# Designing a minibinder for a DUF6275 family protein

The target is a DUF6275 family protein from Levilactobacillus, or possibly one domain of it.

Target sequence: MDSENFINLCRQNLVDLCNRKMDSIGGKADFKGSDFYVVWSSKTLQNNKAMMSTDVVAGLYFELTYSGDTKSMYVDVYERRENVCFKE

The starting design is a 93-residue minibinder: MSSSKKLSKKELIKLLKKIAVEVLKEFDFSEEIRKKVEEIWENKGDKIIDEIFDKNEKKLKKILEGDYSYEEKKEIVGKMVGLVLFTLLSTPD

Folding the sequences together gives this model.
């Protein structure tokens, strides 16, 4: 998939995911594509991958993998366990 | 009430908690989920608010002190608290 279309699909899939999760607990927040930003993205042949995060809550990351063969998007959700600072 | 002026850290946390409580009352929890949320809030609510504030201090200061409507503040706080509660409700014991 072309990279711009892939990122737009990622944003839509994350909106759907987060809104479904809110609905599942009775929440009433309405997530939008602008709530998510790209950390990195790549394309290898007919597959695309991106890591996205959200400005809504720190430490939440989404790894999205698109398979061109099956036209499927997979989303792995990660939470940061630890954040350590080393100063020079 | 609009918070369009500079606030201390304690005042910001207090306002964040106030808005969070108001937003949670507006959520349409099932009775089972409501009981779980009330228990979480009673036991960990202050810690949850402190953690949300500490992780998002710059953004929250801008929003809570800024020229945003109360509804806009509720929307942002609702997203933050909703995601945190979803995570806690989904975590295995």
């Amino acid at each position: 998939m072309d990279s711009e279309n892939f990122i737009n699909l990622c944003r839509q899939n994350l909106v759907d995911l987060c809104n479904r999760k809110m609905d599942s607990i009775g929440g009433k927040a309405d997530f939008k594509g602008s709530d998510f930003y790209v950390v990195w993205s790549s394309k290898t042949l007919q597959n695309n991958k991106a890591m996205m995060s959200t400005d809504v809550v720190a430490g939440l990351y989404f790894e999205l993998t698109y398979s061109g063969d099956t036209k499927s998007m997979y989303v792995d959700v990660y939470e940061r366990r630890e954040n350590v600072c080393f100063k020079e | 009430m609009s918070s369009s002026k500079k606030l201390s850290k304690k005042e910001l946390i207090k306002l964040l908690k106030k808005i969070a409580v108001e937003v949670l009352k507006e959520f349409d929890f099932s009775e089972e989920i409501r009981k779980k949320v009330e228990e979480i809030w009673e036991n960990k609510g202050d810690k949850i608010i402190d953690e949300i504030f500490d992780k998002n201090e710059k953004k929250l200061k801008k929003i809570l002190e800024g020229d945003y409507s109360y509804e806009e503040k509720k929307e942002i706080v609702g997203k933050m608290v909703g995601l945190v509660l979803f995570t806690l409700l989904s975590t295995p014991d």

The site on the target includes a helical stretch bearing Cys18, Lys21, Met22 and Ile25, the loop from Gly26 to Phe31, and nearby Asp35. It extends to a loop from Asp55 to Ala58, flanked by the strand residues Thr54 and Leu60, and to Glu79 and Arg80.

All structures and binding effects here are computed estimates, untested by experiment. Each trial mutates the best binder so far, called the reference, and is compared with it.

## Trial 1: F27Y

Binder Phe27 lies in a loop, against target Met22, Gly27 and Lys28. What does adding a hydroxyl to its ring do?

Predicted binding is about the same, and the reference stays. Tyr27 keeps those contacts and adds target Gly26, which suggests that either ring fits this surface.

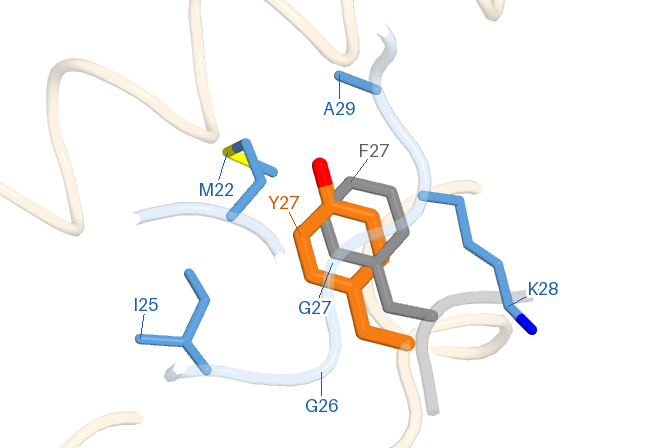
F27Y is shown near target Met22, Gly26, Gly27 and Lys28, with the old side chain gray, the new one orange and target residues blue. Here and below, any dashes link polar atoms that lie close in one sampled model; a bond that most other predictions lack is treated as absent in the text.

## Trial 2: K79F

Lys79, in the binder's third helix, packs against target Ala29, Phe31 and Val56. It also forms a hydrogen bond to the target's Asp30 backbone and a salt bridge with Asp35. How does phenylalanine fare here?

The mutant is a poorer predicted binder and is dropped. Modeling yields no reliable bound arrangement. A likely reason is that phenylalanine offers a nonpolar surface but cannot replace lysine's charged tip.

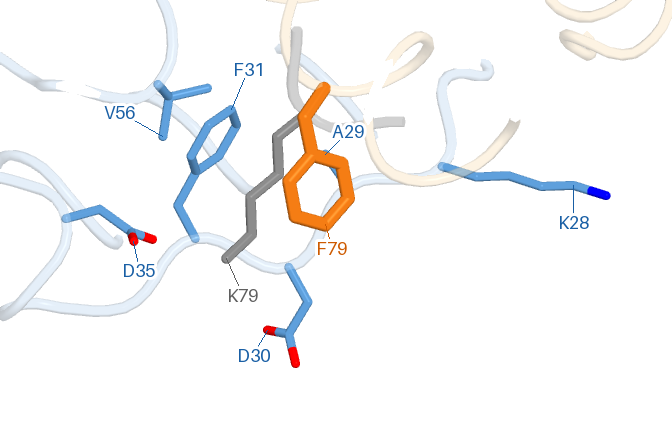
K79F is shown with target Ala29, Asp30, Phe31, Asp35 and Val56.

## Trial 3: Y68L

Binder Tyr68 sits in a loop and has no lasting contact with the target. Does changing it to leucine matter?

The two designs are about level by the score, so the reference stands. Leu68 also stays clear of the target, which probably explains the indifference.

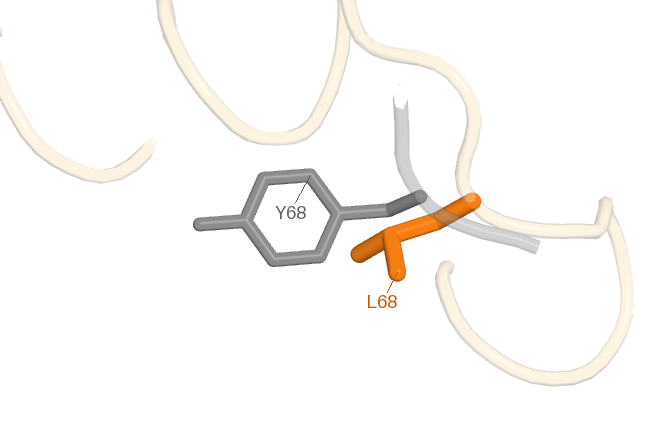
Y68L is shown with no target residue close enough to draw.

## Trial 4: T87H

Thr87, in the binder's third helix, only grazes target Glu79. What happens with the larger histidine?

Predicted binding hardly changes, and the mutation is not kept. His87 finds no steady partner on the target, and threonine apparently had little to lose.

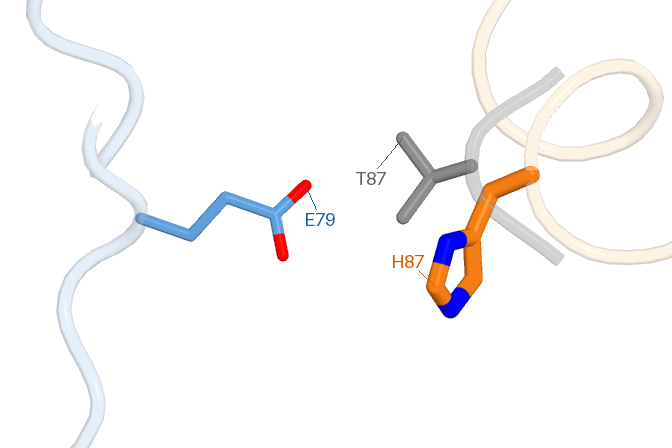
T87H is shown with target Glu79.

## Trial 5: F86I

Phe86, also in the binder's third helix, rests on target Lys21 and Ile25. How does a smaller, branched isoleucine compare?

It is predicted to bind better, and F86I enters the reference. Ile86 keeps both contacts and adds target Cys18 and Met22. Binder Thr87 now packs on target Leu60, although binder Lys79 loses its hydrogen bond to target Asp30. The compact side chain probably nestles against the target helix more closely than the ring could.

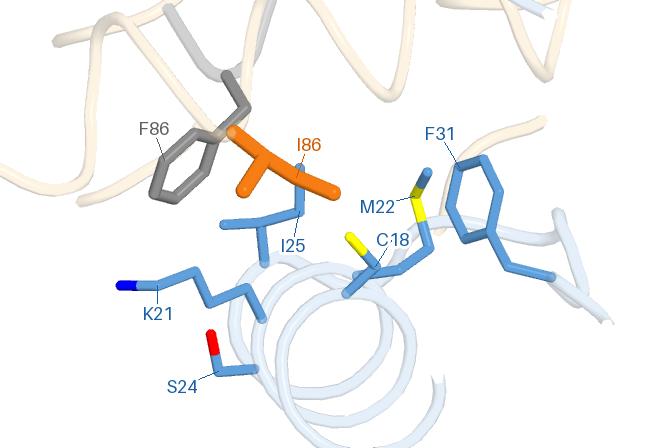
F86I is shown with target Cys18, Lys21, Met22 and Ile25.

## Trial 6: F29V+K79I

Binder Phe29 packs on target Ile25 from a loop, while binder Lys79 contacts target Phe31 and Val56 and pairs with Asp35. What follows when valine and isoleucine take their places?

The pair is predicted to bind far worse and is discarded. No dependable model of the complex emerges. Removing the salt bridge is a plausible cause, but the smaller residue at position 29 may contribute too.

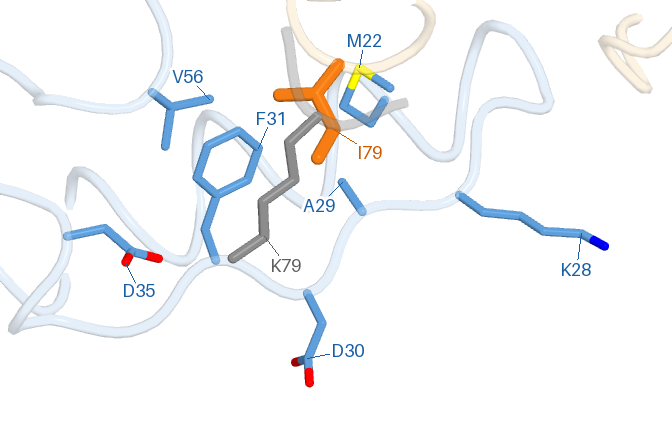
K79I is shown with target Asp30, Phe31, Asp35 and Val56.

## Trial 7: F29Q+L83V

Binder Phe29 touches target Ile25, and Leu83, in the binder's third helix, lies against target Phe31, Val56, Val57 and Leu60. What do glutamine and valine make of these positions?

This design is inferior by the score, leaving the reference in place. Gln29 still packs on target Ile25 and adds a hydrogen bond to its backbone. Val83 keeps target Phe31 and Val57 but loses Val56 and Leu60, and binder Thr87 also leaves Leu60. Valine may be too short for this hydrophobic patch, though neither mutation is tested alone.

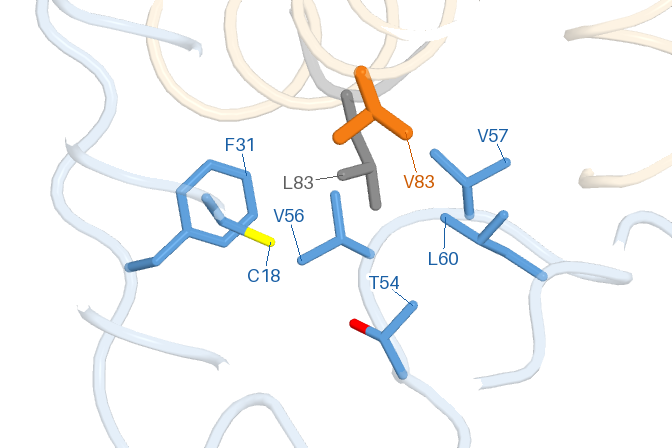
L83V is shown with target Phe31, Val56, Val57 and Leu60.

## Trial 8: K79L

Binder Lys79 combines packing on target Phe31 and Val56 with its salt bridge to Asp35. How does leucine do in its place?

Leucine makes a poorer predicted binder and is not adopted. Leu79 touches only target Phe31, and binder Ile86 loses target Met22. Together with K79F, this suggests that hydrophobic bulk cannot substitute for a long side chain ending in a positive charge.

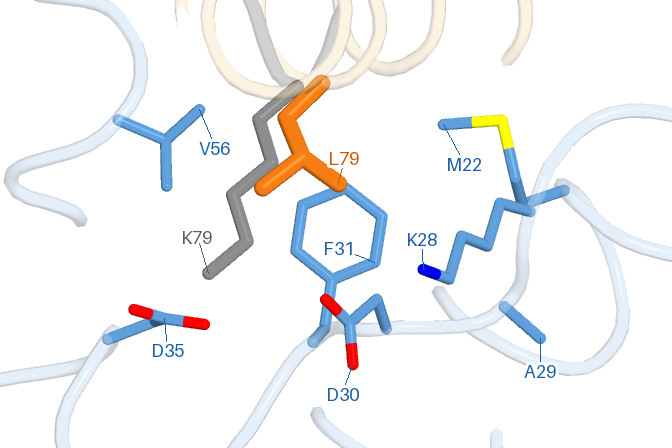
K79L is shown with target Phe31, Asp35 and Val56.

## Trial 9: E26K+G82E

Glu26, in the binder's first helix, makes a backbone hydrogen bond to target Lys28. Gly82, in the third helix, only brushes target Met22. What is the effect of placing lysine at 26 and glutamate at 82?

The design is predicted to bind worse, so both mutations are dropped. Glu82 packs on target Met22, but Lys26 has no steady contact and binder Phe27 loses target Lys28. Lysine may be repelled by Lys28, or glutamate may be poorly suited to nonpolar Met22. The trial cannot separate these explanations.

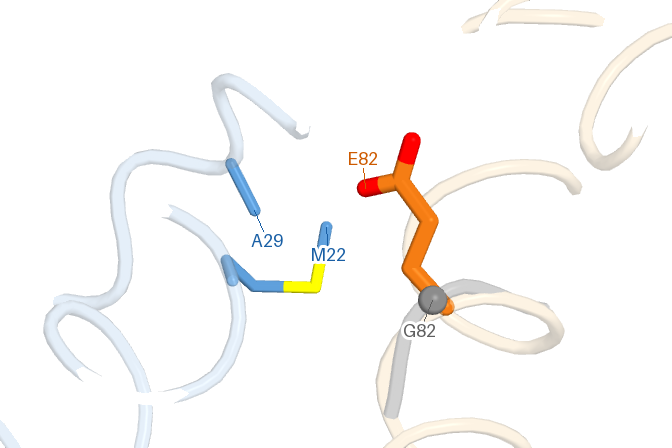
G82E is shown with target Met22 and Ala29.

## Trial 10: K59R+L85K

Lys59, in the binder's second helix, donates a hydrogen bond to the backbone of target Asp55. Leu85, in the third helix, lightly touches target Ile25. How do arginine at 59 and lysine at 85 perform?

The result is far inferior by the score, and the reference is unchanged. The binder's placement becomes too uncertain to read contacts from. Arginine's broader tip may fit the target loop poorly, or a charge beside Ile25 may be costly.

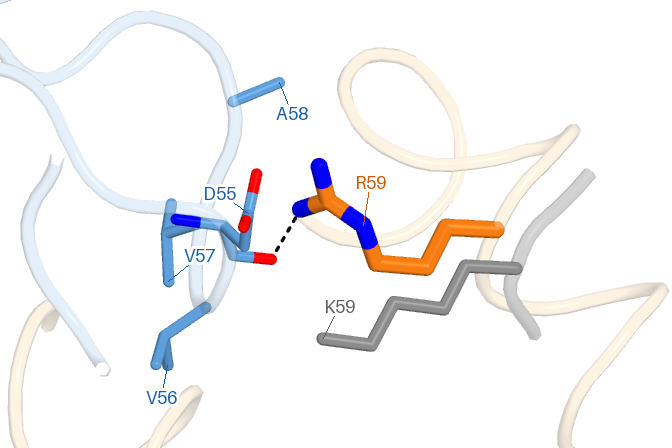
K59R is shown with target Asp55, Val56, Val57 and Ala58.

## Trial 11: F27Y+T87V

Binder Phe27 lies on target Met22, Gly27 and Lys28, and binder Thr87 rests on target Leu60. What comes of combining tyrosine at 27 with valine at 87?

This is a far better predicted binder, and it becomes the reference. Both new residues keep their predecessors' partners. Elsewhere, binder Lys59 and Lys79 gain hydrogen bonds to the backbones of target Val56 and Asp30, respectively, and binder Leu85 packs on target Ile25.

Valine replaces threonine's hydroxyl with a methyl group, which should suit Leu60. F27Y alone made little difference, but that was before F86I, so the gain cannot be assigned to T87V with certainty.

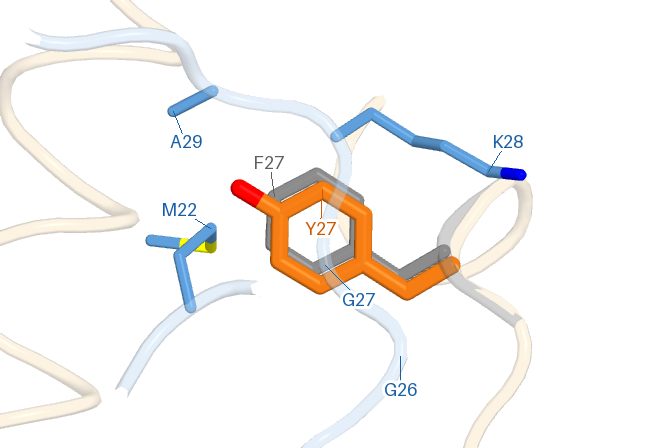
F27Y is shown with target Met22, Gly27 and Lys28.

## Trial 12: I86L

Binder Ile86 now contacts target Cys18, Lys21 and Met22. Does its isomer, leucine, behave differently?

Leucine is predicted to bind far worse, and Ile86 stays. Leu86 keeps those contacts and even adds target Ile25. However, binder Asn56 loses target Val57, and binder Lys59 and Lys79 lose their hydrogen bonds to target Val56 and Asp30. The different branching may shift how the whole binder sits, so that a local contact comes at the expense of distant ones.

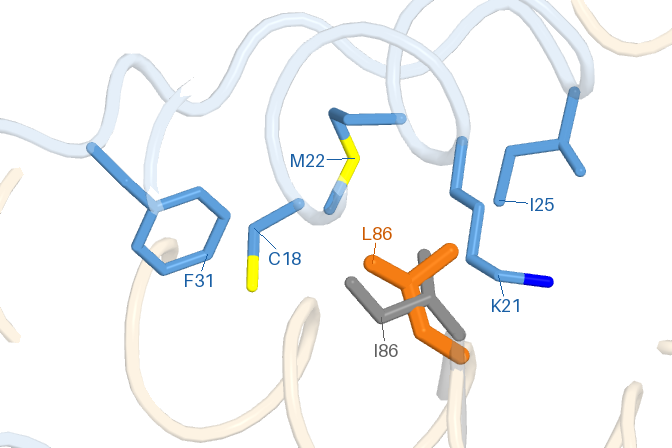
I86L is shown with target Cys18, Lys21, Met22 and Ile25.

## Trial 13: Y27M

Binder Tyr27 covers target Met22, Gly27 and Lys28. How does flexible methionine compare with the ring?

The mutant is far inferior by the score and is set aside. Met27 retains only target Gly27. Binder Lys59 also loses its bond to target Val56, and binder Leu85 leaves target Ile25. Since phenylalanine and tyrosine both serve here, a broad, flat ring seems to be what this glycine-rich turn needs.

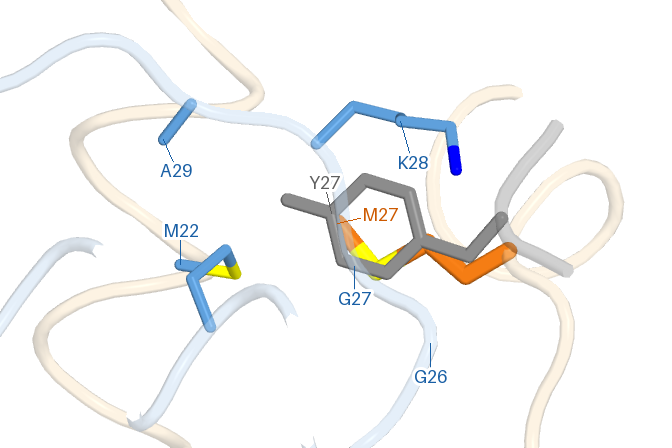
Y27M is shown with target Met22, Gly27 and Lys28.

## Trial 14: K59D+L89N

Binder Lys59 bonds to the backbones of target Asp55 and Val56, while Leu89, in the binder's third helix, packs on target Ile25. What happens with aspartate at 59 and asparagine at 89?

They give a far poorer predicted binder, and neither is kept. Asp59 has no stable contact, and Asn89 only skims Ile25. Binder Asn56, Lys79 and Leu85 lose contacts too. Aspartate cannot donate hydrogen bonds to backbone carbonyls, and polar asparagine is a weak match for isoleucine, so either mutation could be responsible.

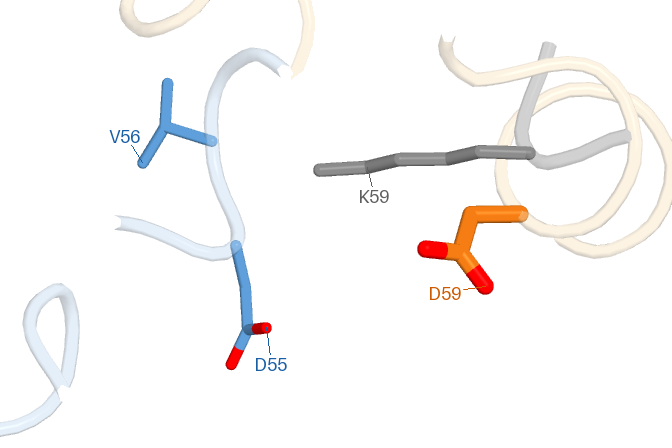
K59D is shown with target Asp55 and Val56.

## Trial 15: L83F

Binder Leu83 sits against target Phe31, Val56, Val57 and Leu60. What does a larger aromatic side chain do in this patch?

It is predicted to bind far worse, so the reference keeps Leu83. Phe83 holds the old contacts and reaches target Cys18, Phe36, Thr54 and Phe62, while binder Lys79 loses its bond to target Asp30. The longer reach does not explain the outcome, though the ring may crowd the pocket.

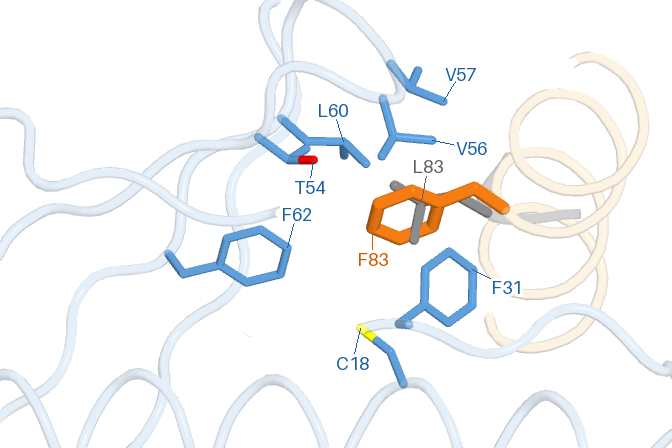
L83F is shown with target Cys18, Phe31, Thr54, Val56, Val57, Leu60 and Phe62.

## Trial 16: Y27M+K79S

Binder Tyr27 contacts target Met22, Gly27 and Lys28, and binder Lys79 engages target Asp30, Phe31, Asp35 and Val56. How do methionine and serine fare together?

The combination is a far poorer predicted binder and is rejected. Met27 touches only target Gly27, and short Ser79 makes glancing contacts without the hydrogen bond or salt bridge. Binder Glu51 also comes near the like-charged target Glu79. Y27M alone already causes a large drop, so serine's share is unknown.

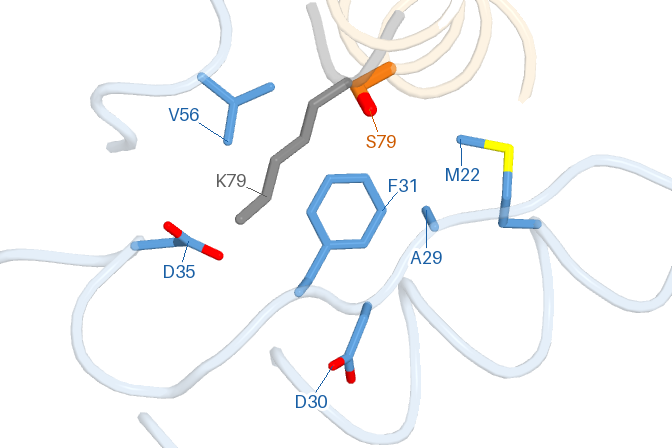
K79S is shown with target Asp30, Phe31, Asp35 and Val56.

## Trial 17: Y27M+K35E

Binder Tyr27 rests on target Met22, Gly27 and Lys28, whereas Lys35, in the binder's second helix, has no steady target contact. What does methionine at 27 do alongside a charge reversal at 35?

This design is far inferior by the score, and the reference remains. Met27 reaches only target Gly26 and Gly27, and Glu35 stays out of contact. Binder Ile86 loses target Met22, and binder Leu89 loses target Ile25. The missing ring is probably enough to explain the result.

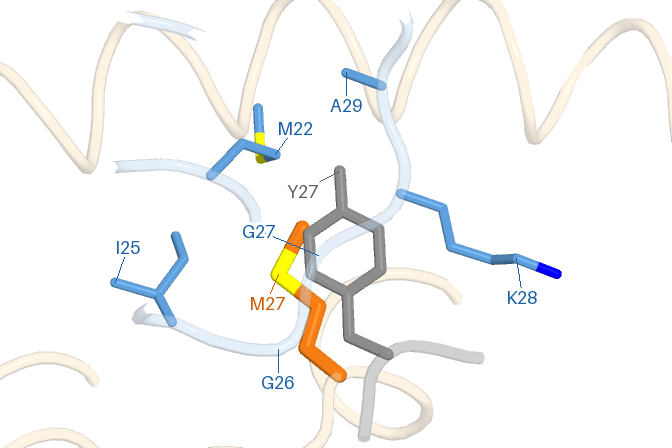
Y27M is shown with target Met22, Gly26, Gly27 and Lys28.

## Trial 18: I33M+W41I

In the binder's second helix, Ile33 packs on target Ile25, and Trp41 makes no lasting contact with the target. What do methionine at 33 and isoleucine at 41 change?

The pair is predicted to bind better and joins the reference. Met33 still packs on Ile25, and Ile41 remains off the interface, so the contacts do not explain the gain. A subtler fit or a change in the binder's internal packing is possible, and neither mutation can be credited alone.

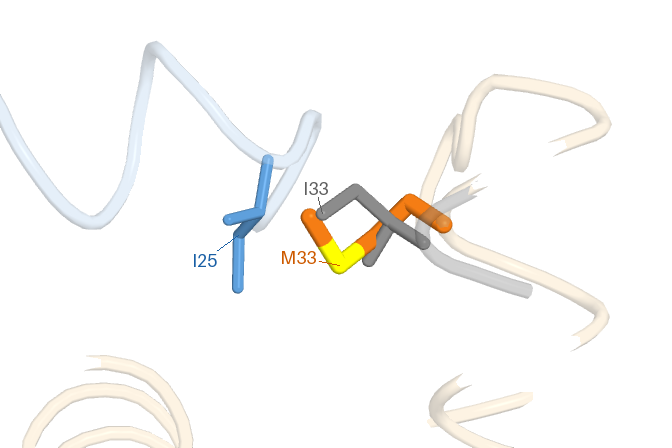
I33M is shown with target Ile25.

## The final design

The best design carries F27Y+I33M+W41I+F86I+T87V. It is predicted to bind far better than the starting design, and its interface is modeled with confidence.

Final sequence: MSSSKKLSKKELIKLLKKIAVEVLKEYDFSEEMRKKVEEIIENKGDKIIDEIFDKNEKKLKKILEGDYSYEEKKEIVGKMVGLVLIVLLSTPD

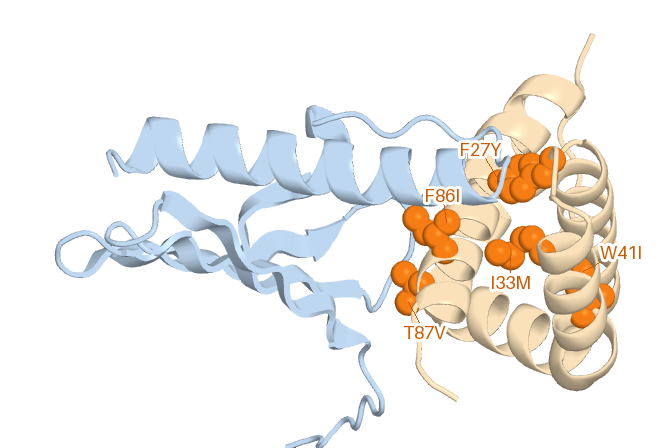
The final complex is shown with the target pale blue, the binder pale orange and the side chains that differ from the start as orange spheres.

## What this target wants from a binder

The predictions favor closely fitted nonpolar side chains along the binder's third helix. Leu83 meets target Phe31, Val56, Val57 and Leu60, Ile86 meets Cys18, Lys21 and Met22, and Val87 meets Leu60. Shape appears to matter more than added contacts, since phenylalanine at 83 and leucine at 86 both touch more of the target yet are far poorer predicted binders.

At binder position 27, the models favor an aromatic ring over the target's Gly26 to Lys28 turn. At 79 they favor lysine, which packs on target Phe31 and Val56 while reaching Asp35 and the Asp30 backbone. They also support keeping binder Lys59 against the backbones of target Asp55 and Val56, and surrounding target Ile25 with hydrophobic residues at binder positions 29, 33, 85 and 89. That last evidence is less direct, because those positions change only in paired mutations.

The clearest things to avoid, by these predictions, are methionine at binder position 27, a hydrophobic replacement for Lys79, extra bulk at 83 and leucine's branching at 86.